User: The target is ADP-ribosyl cyclase/cyclic ADP-ribose hydrolase from fabids, possibly a single domain of it.
Target sequence: MATKTFSSSSSSSRKYDVFLSFRGDDTRLSFTDHLYKSLSDKGIYTFRDDKKLEKGKDVAPELLKAIEESRFAIVIFSKDYASSTWCLVELANIVECKKELGLIVLPVFYHVEVEDVKERTWEFGKAFSKHYKTDSEDDMRKVKEWREALTEVASSIEG
Starting binder, a 64-residue minibinder: MKKKAEFILEIEENEKIIEGMAEIFVEIFKSQGYSPEEIKEMKEEFEKIAKQLREKIEKEAKKQ

Here is the predicted structure of the unmutated complex.
Amino acid sequence: MATKTFSSSSSSSRKYDVFLSFRGDDTRLSFTDHLYKSLSDKGIYTFRDDKKLEKGKDVAPELLKAIEESRFAIVIFSKDYASSTWCLVELANIVECKKELGLIVLPVFYHVEVEDVKERTWEFGKAFSKHYKTDSEDDMRKVKEWREALTEVASSIEG
Amino acid sequence: MKKKAEFILEIEENEKIIEGMAEIFVEIFKSQGYSPEEIKEMKEEFEKIAKQLREKIEKEAKKQ
Repeated sequence: MATKTFSSSSSSSRKYDVFLSFRGDDTRLSFTDHLYKSLSDKGIYTFRDDKKLEKGKDVAPELLKAIEESRFAIVIFSKDYASSTWCLVELANIVECKKELGLIVLPVFYHVEVEDVKERTWEFGKAFSKHYKTDSEDDMRKVKEWREALTEVASSIEG
Repeated sequence: MKKKAEFILEIEENEKIIEGMAEIFVEIFKSQGYSPEEIKEMKEEFEKIAKQLREKIEKEAKKQ
């Protein structure tokens, strides 16, 4: 090819319409399950990683690829969302895709206040504070990245 | 290089998805007892998102 072409398909070829980011233990599957079914019933192709319901599993490469291949991400902030390293790594990747690929991010504040997520206060702050108990500079850098991602997403819409 | 028809289709697909999400969240939040004013604000946010996304895609199409 003499011209520089896209190495990937156009945005209309994204595999998923919506990516769901959530903490399964908090939502007890009822809220997220209802949302997932409702989206599917309208023909909205939705990624929900049921494997996140199994603790101790590393973030799968297919999960990160699904974020990149999604048009929208719905982030369900719940009381213990920030205590999960898996959720925070996922959120950091969602923010990266928002910035680099134009992923549209929709925060949902499920029984938490917007300011509690932005400022990491009350129960949300308690969940996040577990990550401050590390001596590693690499871990402190990750905590800083997670803090910035929380603020970015919580501030992106309506507040 | 994207064709003009592909940009138009992308806009239409995004707007259909946003409308569908808005309808779902309206139904869920009504069932949870959210006020009509809170529901109206949520609808306005979805409309704002749709407008912003449409403008972004139209701007990108002009660069082509």
The structures and the binding effects discussed here are all computed, read from how a structure prediction model scores each interface, and none is measured. First mutant: M1S/F25A/K56R. Can you tell me whether it improves or worsens binding to the target?

Advisor: In the starting design, F25 on helix 1 packs against target L35, I74 and V108. M1 has no lasting contact, and K56 on helix 2 only grazes target G102. The prediction is that the mutant worsens binding, so the starting design remains the working design. A25 reaches nothing steadily, R56 grazes target I104 instead, and the whole pose moves. Losing a large aromatic side chain from a greasy patch is the likely cause, though the three swaps aren't separated.

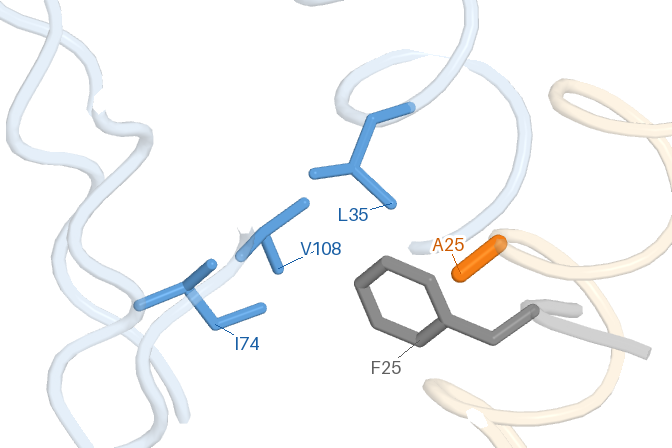
Close-up of F25A, with the old side chain gray, the new one orange and target residues L35, I74 and V108 blue. These views use one predicted model apiece and draw its polar contacts as dashes; a bond that most other predictions lack is treated as absent in the text.

User: Next is E10Y/I17R/I18V, all on helix 1. Explain whether this variant gains or loses affinity compared with the working design.

Advisor: E10 lightly touches target R71, I17 packs on target D17 and F72, and I18 also packs on F72. The mutant is predicted to lose affinity, and by a large margin. The model finds no placement it trusts, so there are no new contacts to read. A charged R17 where a greasy side chain met F72 is a plausible cause, but the swaps came together.

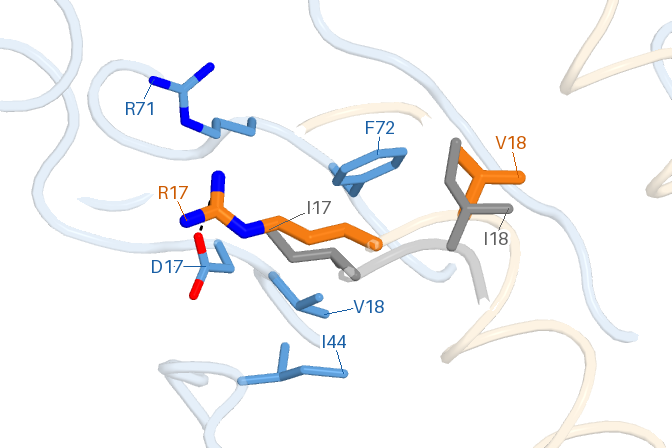
Close-up of I17R and I18V, with target residues D17, V18, I44, R71 and F72.

User: Now K2E/E10A/E13L. Any binding penalty?

Advisor: E13 packs on target R71 and forms a salt bridge with it, E10 grazes the same arginine, and K2 touches nothing steadily. Yes, a penalty is predicted. L13 still packs on R71 but can't pair with its charge, and A10 and E2 make no steady contact. Nearby, N14 gives up its H-bond to R71 and packs on target F72, while F29 gains packing on target F31. The likely loss is negative charge opposite R71, with E10A and E13L both contributing to that change.

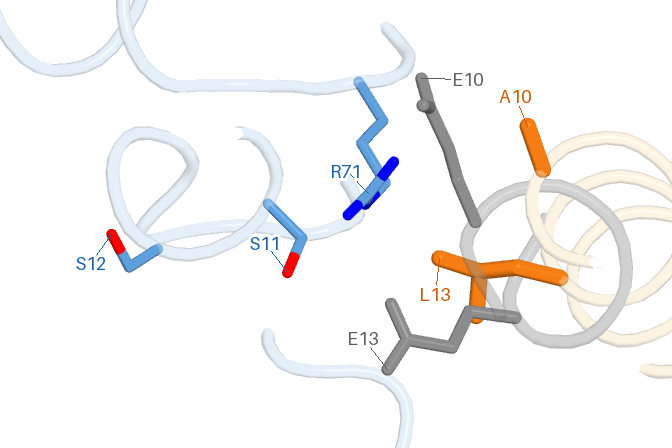
Close-up of E13L and E10A, with target residues S11, S12 and R71.

User: Could N14V/I18K/I24L boost the binder's affinity for the target?

Advisor: N14 H-bonds to target R71, I18 packs on target F72, and I24 sits against target S38, L39 and K42. No, the mutant is expected to bind far less well. Its predicted position is too uncertain to show what the new side chains touch. K18 puts a charge where a greasy side chain met an aromatic ring, which may be the main fault; V14 and L24 can't be judged separately.

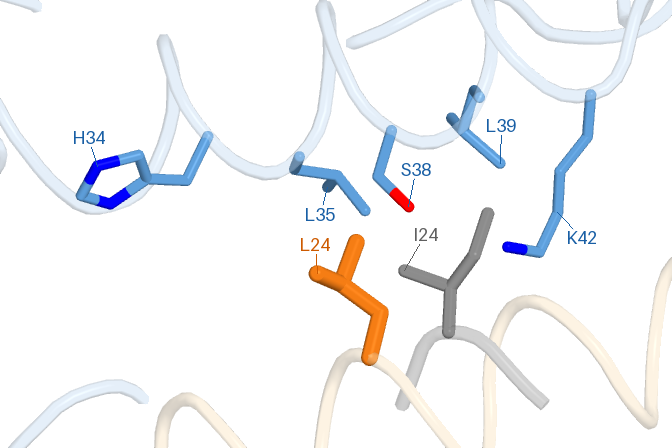
Close-up of I24L, with target residues H34, L35, S38, L39 and K42.

User: Would I17Y/F46M/K56L hurt the binder's grip on the target?

Advisor: I17 still packs on target D17 and F72, F46 on helix 2 grazes target L106, and K56 grazes target G102. Yes, the model expects much weaker binding, and it can't place this mutant reliably either. Y17 may be too bulky for its spot, but that is only a guess, since F46 and K56 change too.

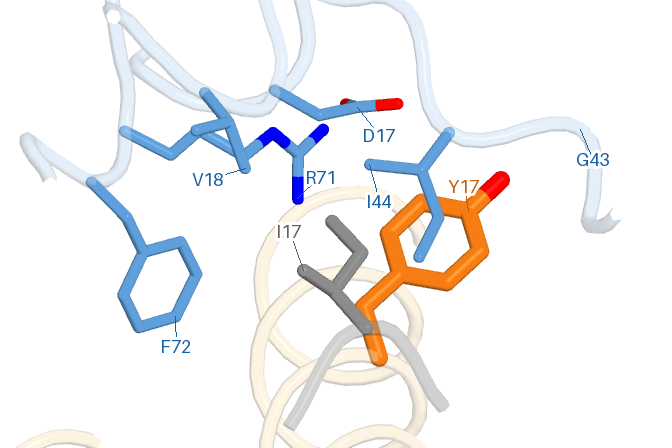
Close-up of I17Y, the variant laid onto the earlier design's pose, with target residues D17, V18, G43, I44, R71 and F72.

User: Take I17L/Y34M/E41R. I17 has the contacts you just gave; Y34, in the loop, and E41, on helix 2, have no steady ones. Does this mutant improve or worsen binding?

Advisor: It improves binding, by prediction, and all three swaps carry forward into the working design. L17 packs on target I44 and F72, M34 on target Y110 and H111, and R41 forms a salt bridge with target E113 while packing on V114. The pose shifts: F29 now packs on target F31 and V108, and Q32 on F31, while E23 loses its salt bridge with target K42 and L53 its packing on F72. Two formerly idle positions now make contacts, which may explain the gain, though no single swap can claim it.

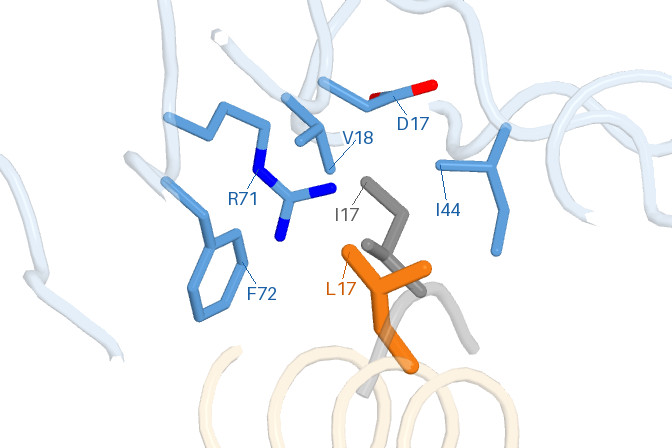
Close-up of I17L, with target residues D17, V18, I44, R71 and F72.

User: From there, L17Q/E23D/F46L. Does it gain or lose affinity compared with the working design?

Advisor: L17 packs on target I44 and F72, E23 grazes target K42, and F46 now packs on target L106 and V108. The mutant is predicted to lose a great deal of affinity, and the model settles on no dependable pose. Polar Q17 is a poor match for I44 and F72, a likely contributor, while E23D at least keeps its charge. F46L also trims an aromatic side chain, so the blame stays shared.

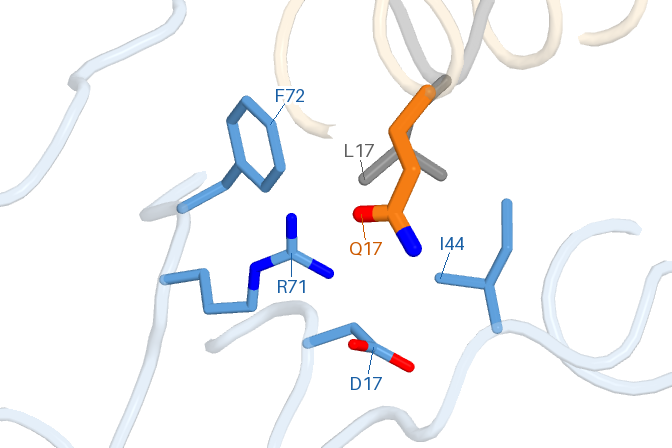
Close-up of L17Q, with target residues D17, I44, R71 and F72.

User: Any binding penalty from I18R/I24Q/L53K?

Advisor: I18 packs on target F72, I24 on target S38, L39 and K42, and L53 on target I104. Yes, a large penalty is predicted, again without a trustworthy pose. All three swaps replace a greasy side chain with a polar or charged one, which probably strips the interface of packing, but their separate shares are unknown.

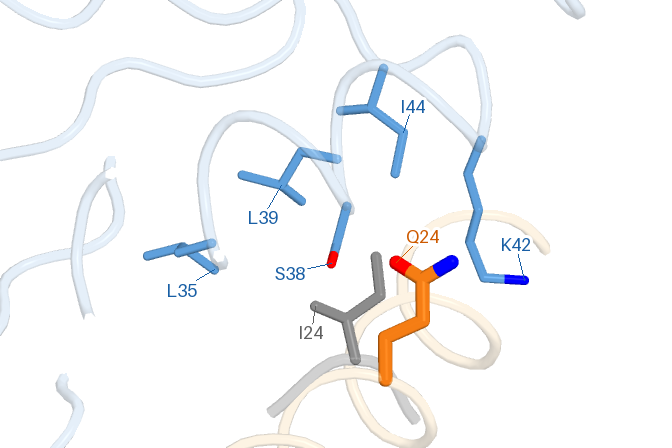
Close-up of I24Q, the variant laid onto the earlier design's pose, with target residues L35, S38, L39, K42 and I44.

User: Could E38M/R41Q/Q52F, all on helix 2, boost binding?

Advisor: E38 grazes target H111, R41 holds its salt bridge with target E113 and packs on V114, and Q52 H-bonds to the backbone of target S156. No, binding is predicted to stay about level, and the working design is kept as it was. Q41 keeps the V114 packing without the salt bridge, F52 packs on target E158, and M38 still grazes H111. N14 gains packing on target F72 and I104, while M21 loses L106 and I49 loses P107. The gains and losses may simply offset each other.

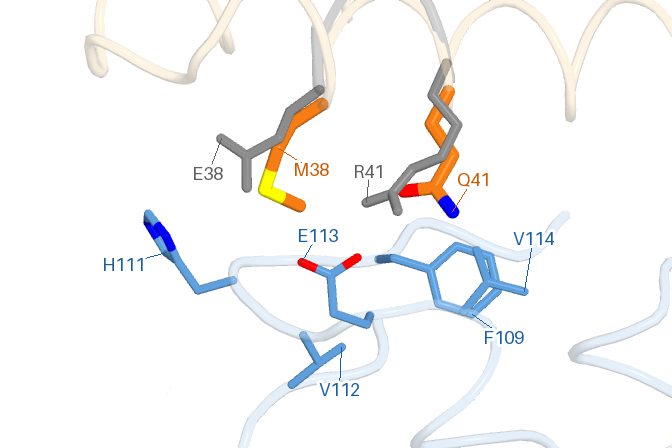
Close-up of R41Q and E38M, with target residues F109, H111, V112, E113 and V114.

User: Would M21N/E45Y/F46W hurt the grip?

Advisor: M21 packs on target F72 and L106, E45 on target F109 and I157, and F46 on target L106 and V108. Yes, binding is predicted to be far weaker, with no pose firm enough to interpret. N21 places a polar group among greasy neighbors, a reasonable suspect, but Y45 and the larger W46 arrive with it.

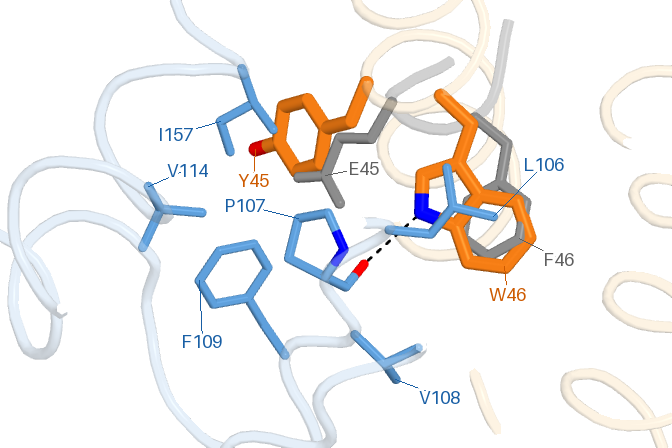
Close-up of E45Y and F46W, with target residues L106, P107, V108, F109, V114 and I157.

User: Next, E23S/F29Y/I49V. Does it improve or worsen binding?

Advisor: E23 grazes target K42, F29 packs on target F31 and V108, and I49 packs on target L106, P107 and I157. The mutant is predicted to improve binding, so S23, Y29 and V49 join the working design. The contacts don't explain why: S23 touches nothing steadily, Y29 keeps only F31, and V49 keeps only L106. Q32 also loses F31, and M34 loses Y110.

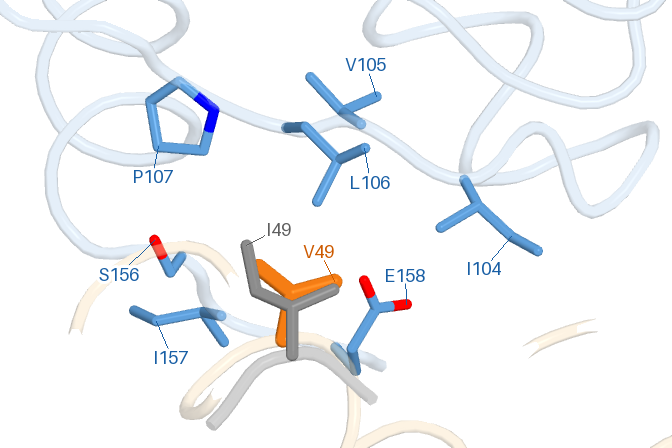
Close-up of I49V, with target residues I104, V105, L106, P107, S156, I157 and E158.

User: And M21I/I28L/E45F: a gain or a loss of affinity?

Advisor: M21 packs on target F72, I28 on target F31, H34 and L35, and E45 on target F109 with an H-bond to S156. A loss is predicted, and the working design stays. I21 touches target L106 instead of F72, L28 keeps all its contacts, and F45 packs on target L106, P107 and I157. E13 regains a salt bridge with R71, L17 reaches D17, and K48 H-bonds to the backbone of I157 but stops packing on S156. Q32 loses an H-bond to Y110, and F46 loses V108. The missing M21 contact with F72 may matter, but the mixed changes don't settle it.

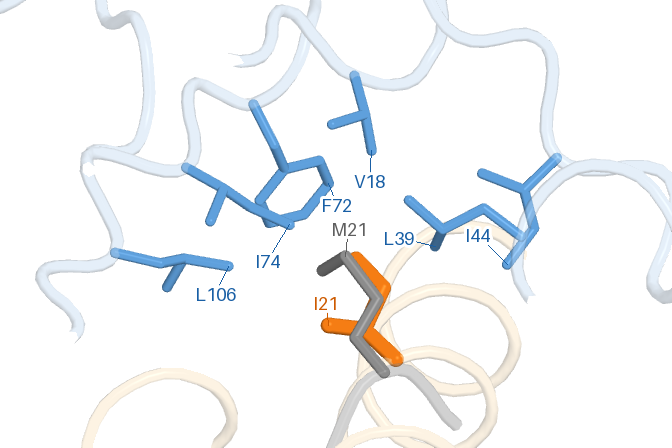
Close-up of M21I, with target residues V18, L39, I44, F72, I74 and L106.

User: Any penalty from N14R/I39T/E45F?

Advisor: N14 grazes target R71, F72 and I104, I39 touches nothing steadily, and E45 has the contacts just described. None; a bonus is predicted, and R14, T39 and F45 carry forward. R14 packs on R71, F72 and I104 and H-bonds to the backbone of target G102, despite sitting near R71's like charge. F45 packs on target L106, P107, S156 and I157, while T39 stays idle. In the shifted pose E10 forms a salt bridge with R71, L17 reaches D17, and I18 reaches L106; F25 loses V108, Q32 its H-bond to Y110, and M34 H111. The added packing from R14 and F45 probably helps, but E45F also featured in the previous, weaker mutant, so it can't take the credit alone.

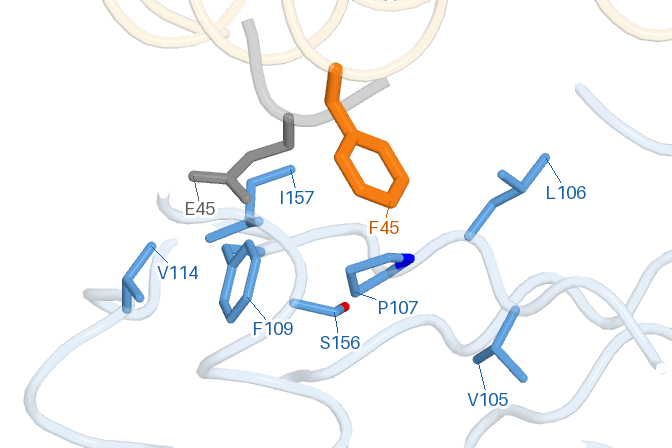
Close-up of E45F, with target residues V105, L106, P107, F109, V114, S156 and I157.

User: Could G20M/F25L/R41Q boost binding further?

Advisor: G20 grazes target K42, F25 packs on target L35 and I74, and R41 now packs on target I157. No, weaker binding is predicted. M20 gains packing on target I44 and Q41 keeps I157, but L25 swaps I74 for F31. Elsewhere, R14 loses I104 and I18 loses L106, while Q32 trades its H-bond to the backbone of F31 for ones to the backbone of S30 and to Y110. The smaller, non-aromatic L25 may fill its site less well, though the swaps remain tangled.

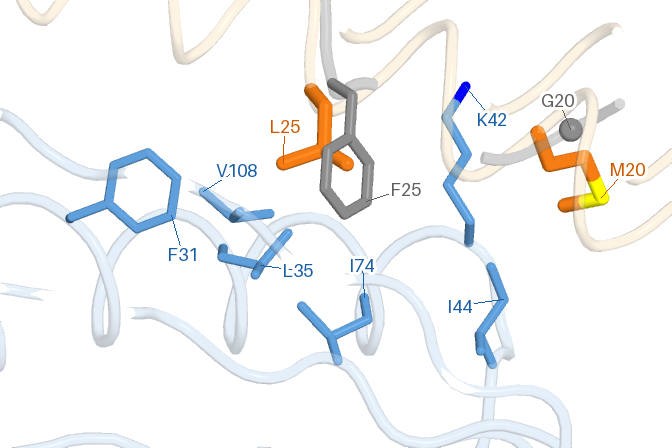
Close-up of F25L and G20M, with target residues F31, L35, K42, I44, I74 and V108.

User: Would I18W/Q32N/M34E hurt the grip?

Advisor: I18 packs on target F72 and L106, Q32 packs on F31 and H-bonds to its backbone, and M34 packs on target Y110. Yes, binding is predicted to weaken greatly, even though new contacts form. W18 packs on L106 and P107 but leaves F72; N32 keeps F31 and H-bonds to S30; E34 H-bonds to Y110 and H111 while still packing on Y110. The pose shifts, gaining F25 on V108, I28 on S38 and Y29 on Y110, but E10 loses its salt bridge with R71 and R14 its packing there. Bulky W18 may force that shift.

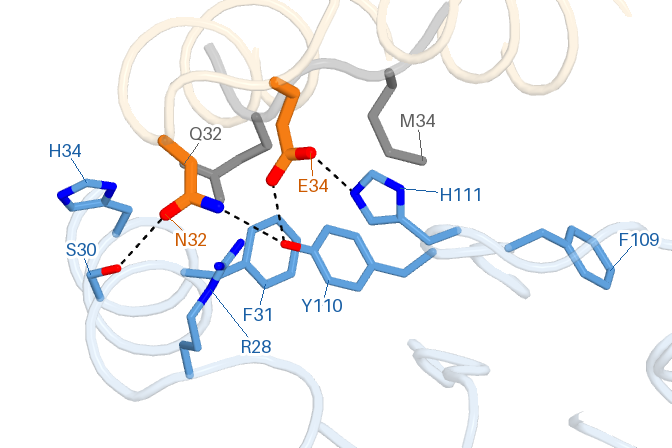
Close-up of Q32N and M34E, with target residues R28, S30, F31, H34, F109, Y110 and H111.

User: Last, F25K/R41K/F45T. Better or worse?

Advisor: F25 packs on target L35 and I74, R41 on I157, and F45 on L106, P107, S156 and I157. Much worse, by prediction, and the model offers no pose worth reading. Two aromatic side chains give way to a charged and a small polar one, probably costing greasy packing; R41K keeps its charge.

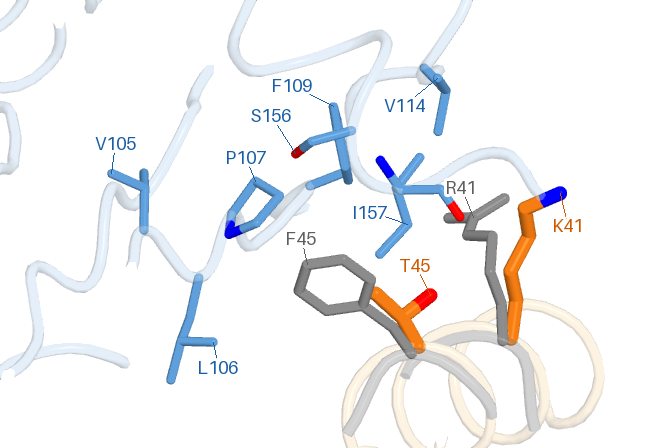
Close-up of F45T and R41K, the variant laid onto the earlier design's pose, with target residues V105, L106, P107, F109, V114, S156 and I157.

User: So which design comes out on top, and what does this target want from a binder?

Advisor: The best is the working design carrying N14R/I39T/E45F on top of the two earlier improved sets, and it is predicted to bind far better than the start.
Final sequence: MKKKAEFILEIEEREKLIEGMASIFVEIYKSQGMSPEETKRMKEFFEKVAKQLREKIEKEAKKQ

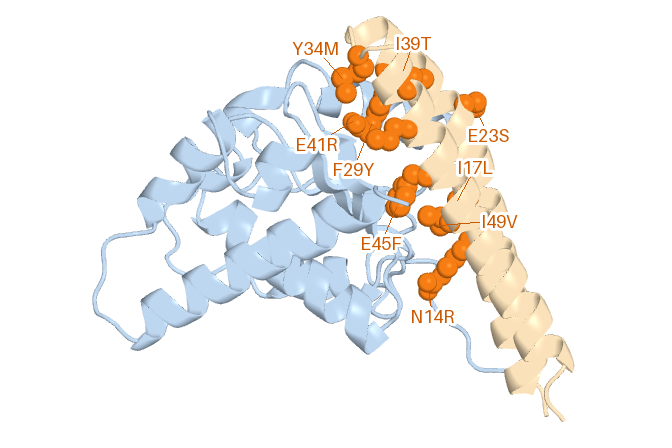
The whole final complex, with the target pale blue, the binder pale orange and the side chains that differ from the start as orange spheres.

The predictions favor a greasy face on helix 1. Position 17 suits leucine, facing target I44 and F72; arginine, tyrosine and glutamine there all came in much weaker mutants. Isoleucine is the safest choice seen at 18 and 24, methionine at 21 and phenylalanine at 25, where alanine, leucine and lysine each came with a loss. On helix 2, keep phenylalanine at 46 and leucine at 53, facing target L106 and I104. Phenylalanine at 45 looks useful beside L106, P107 and I157, but it appears in one better mutant and one worse.

Around target R71, keep an acid at 10 or 13. Arginine at 14 can work nearby, where it also reaches F72, I104 and the backbone of G102. At 34, methionine suits Y110, and at 41 arginine has the better record, though glutamine once left binding level.

Above all, avoid putting charged or polar side chains into the greasy core, and be wary of extra bulk at 17 and 18. Most swaps were tested in groups, so these are leanings from predictions, not proven rules for single positions.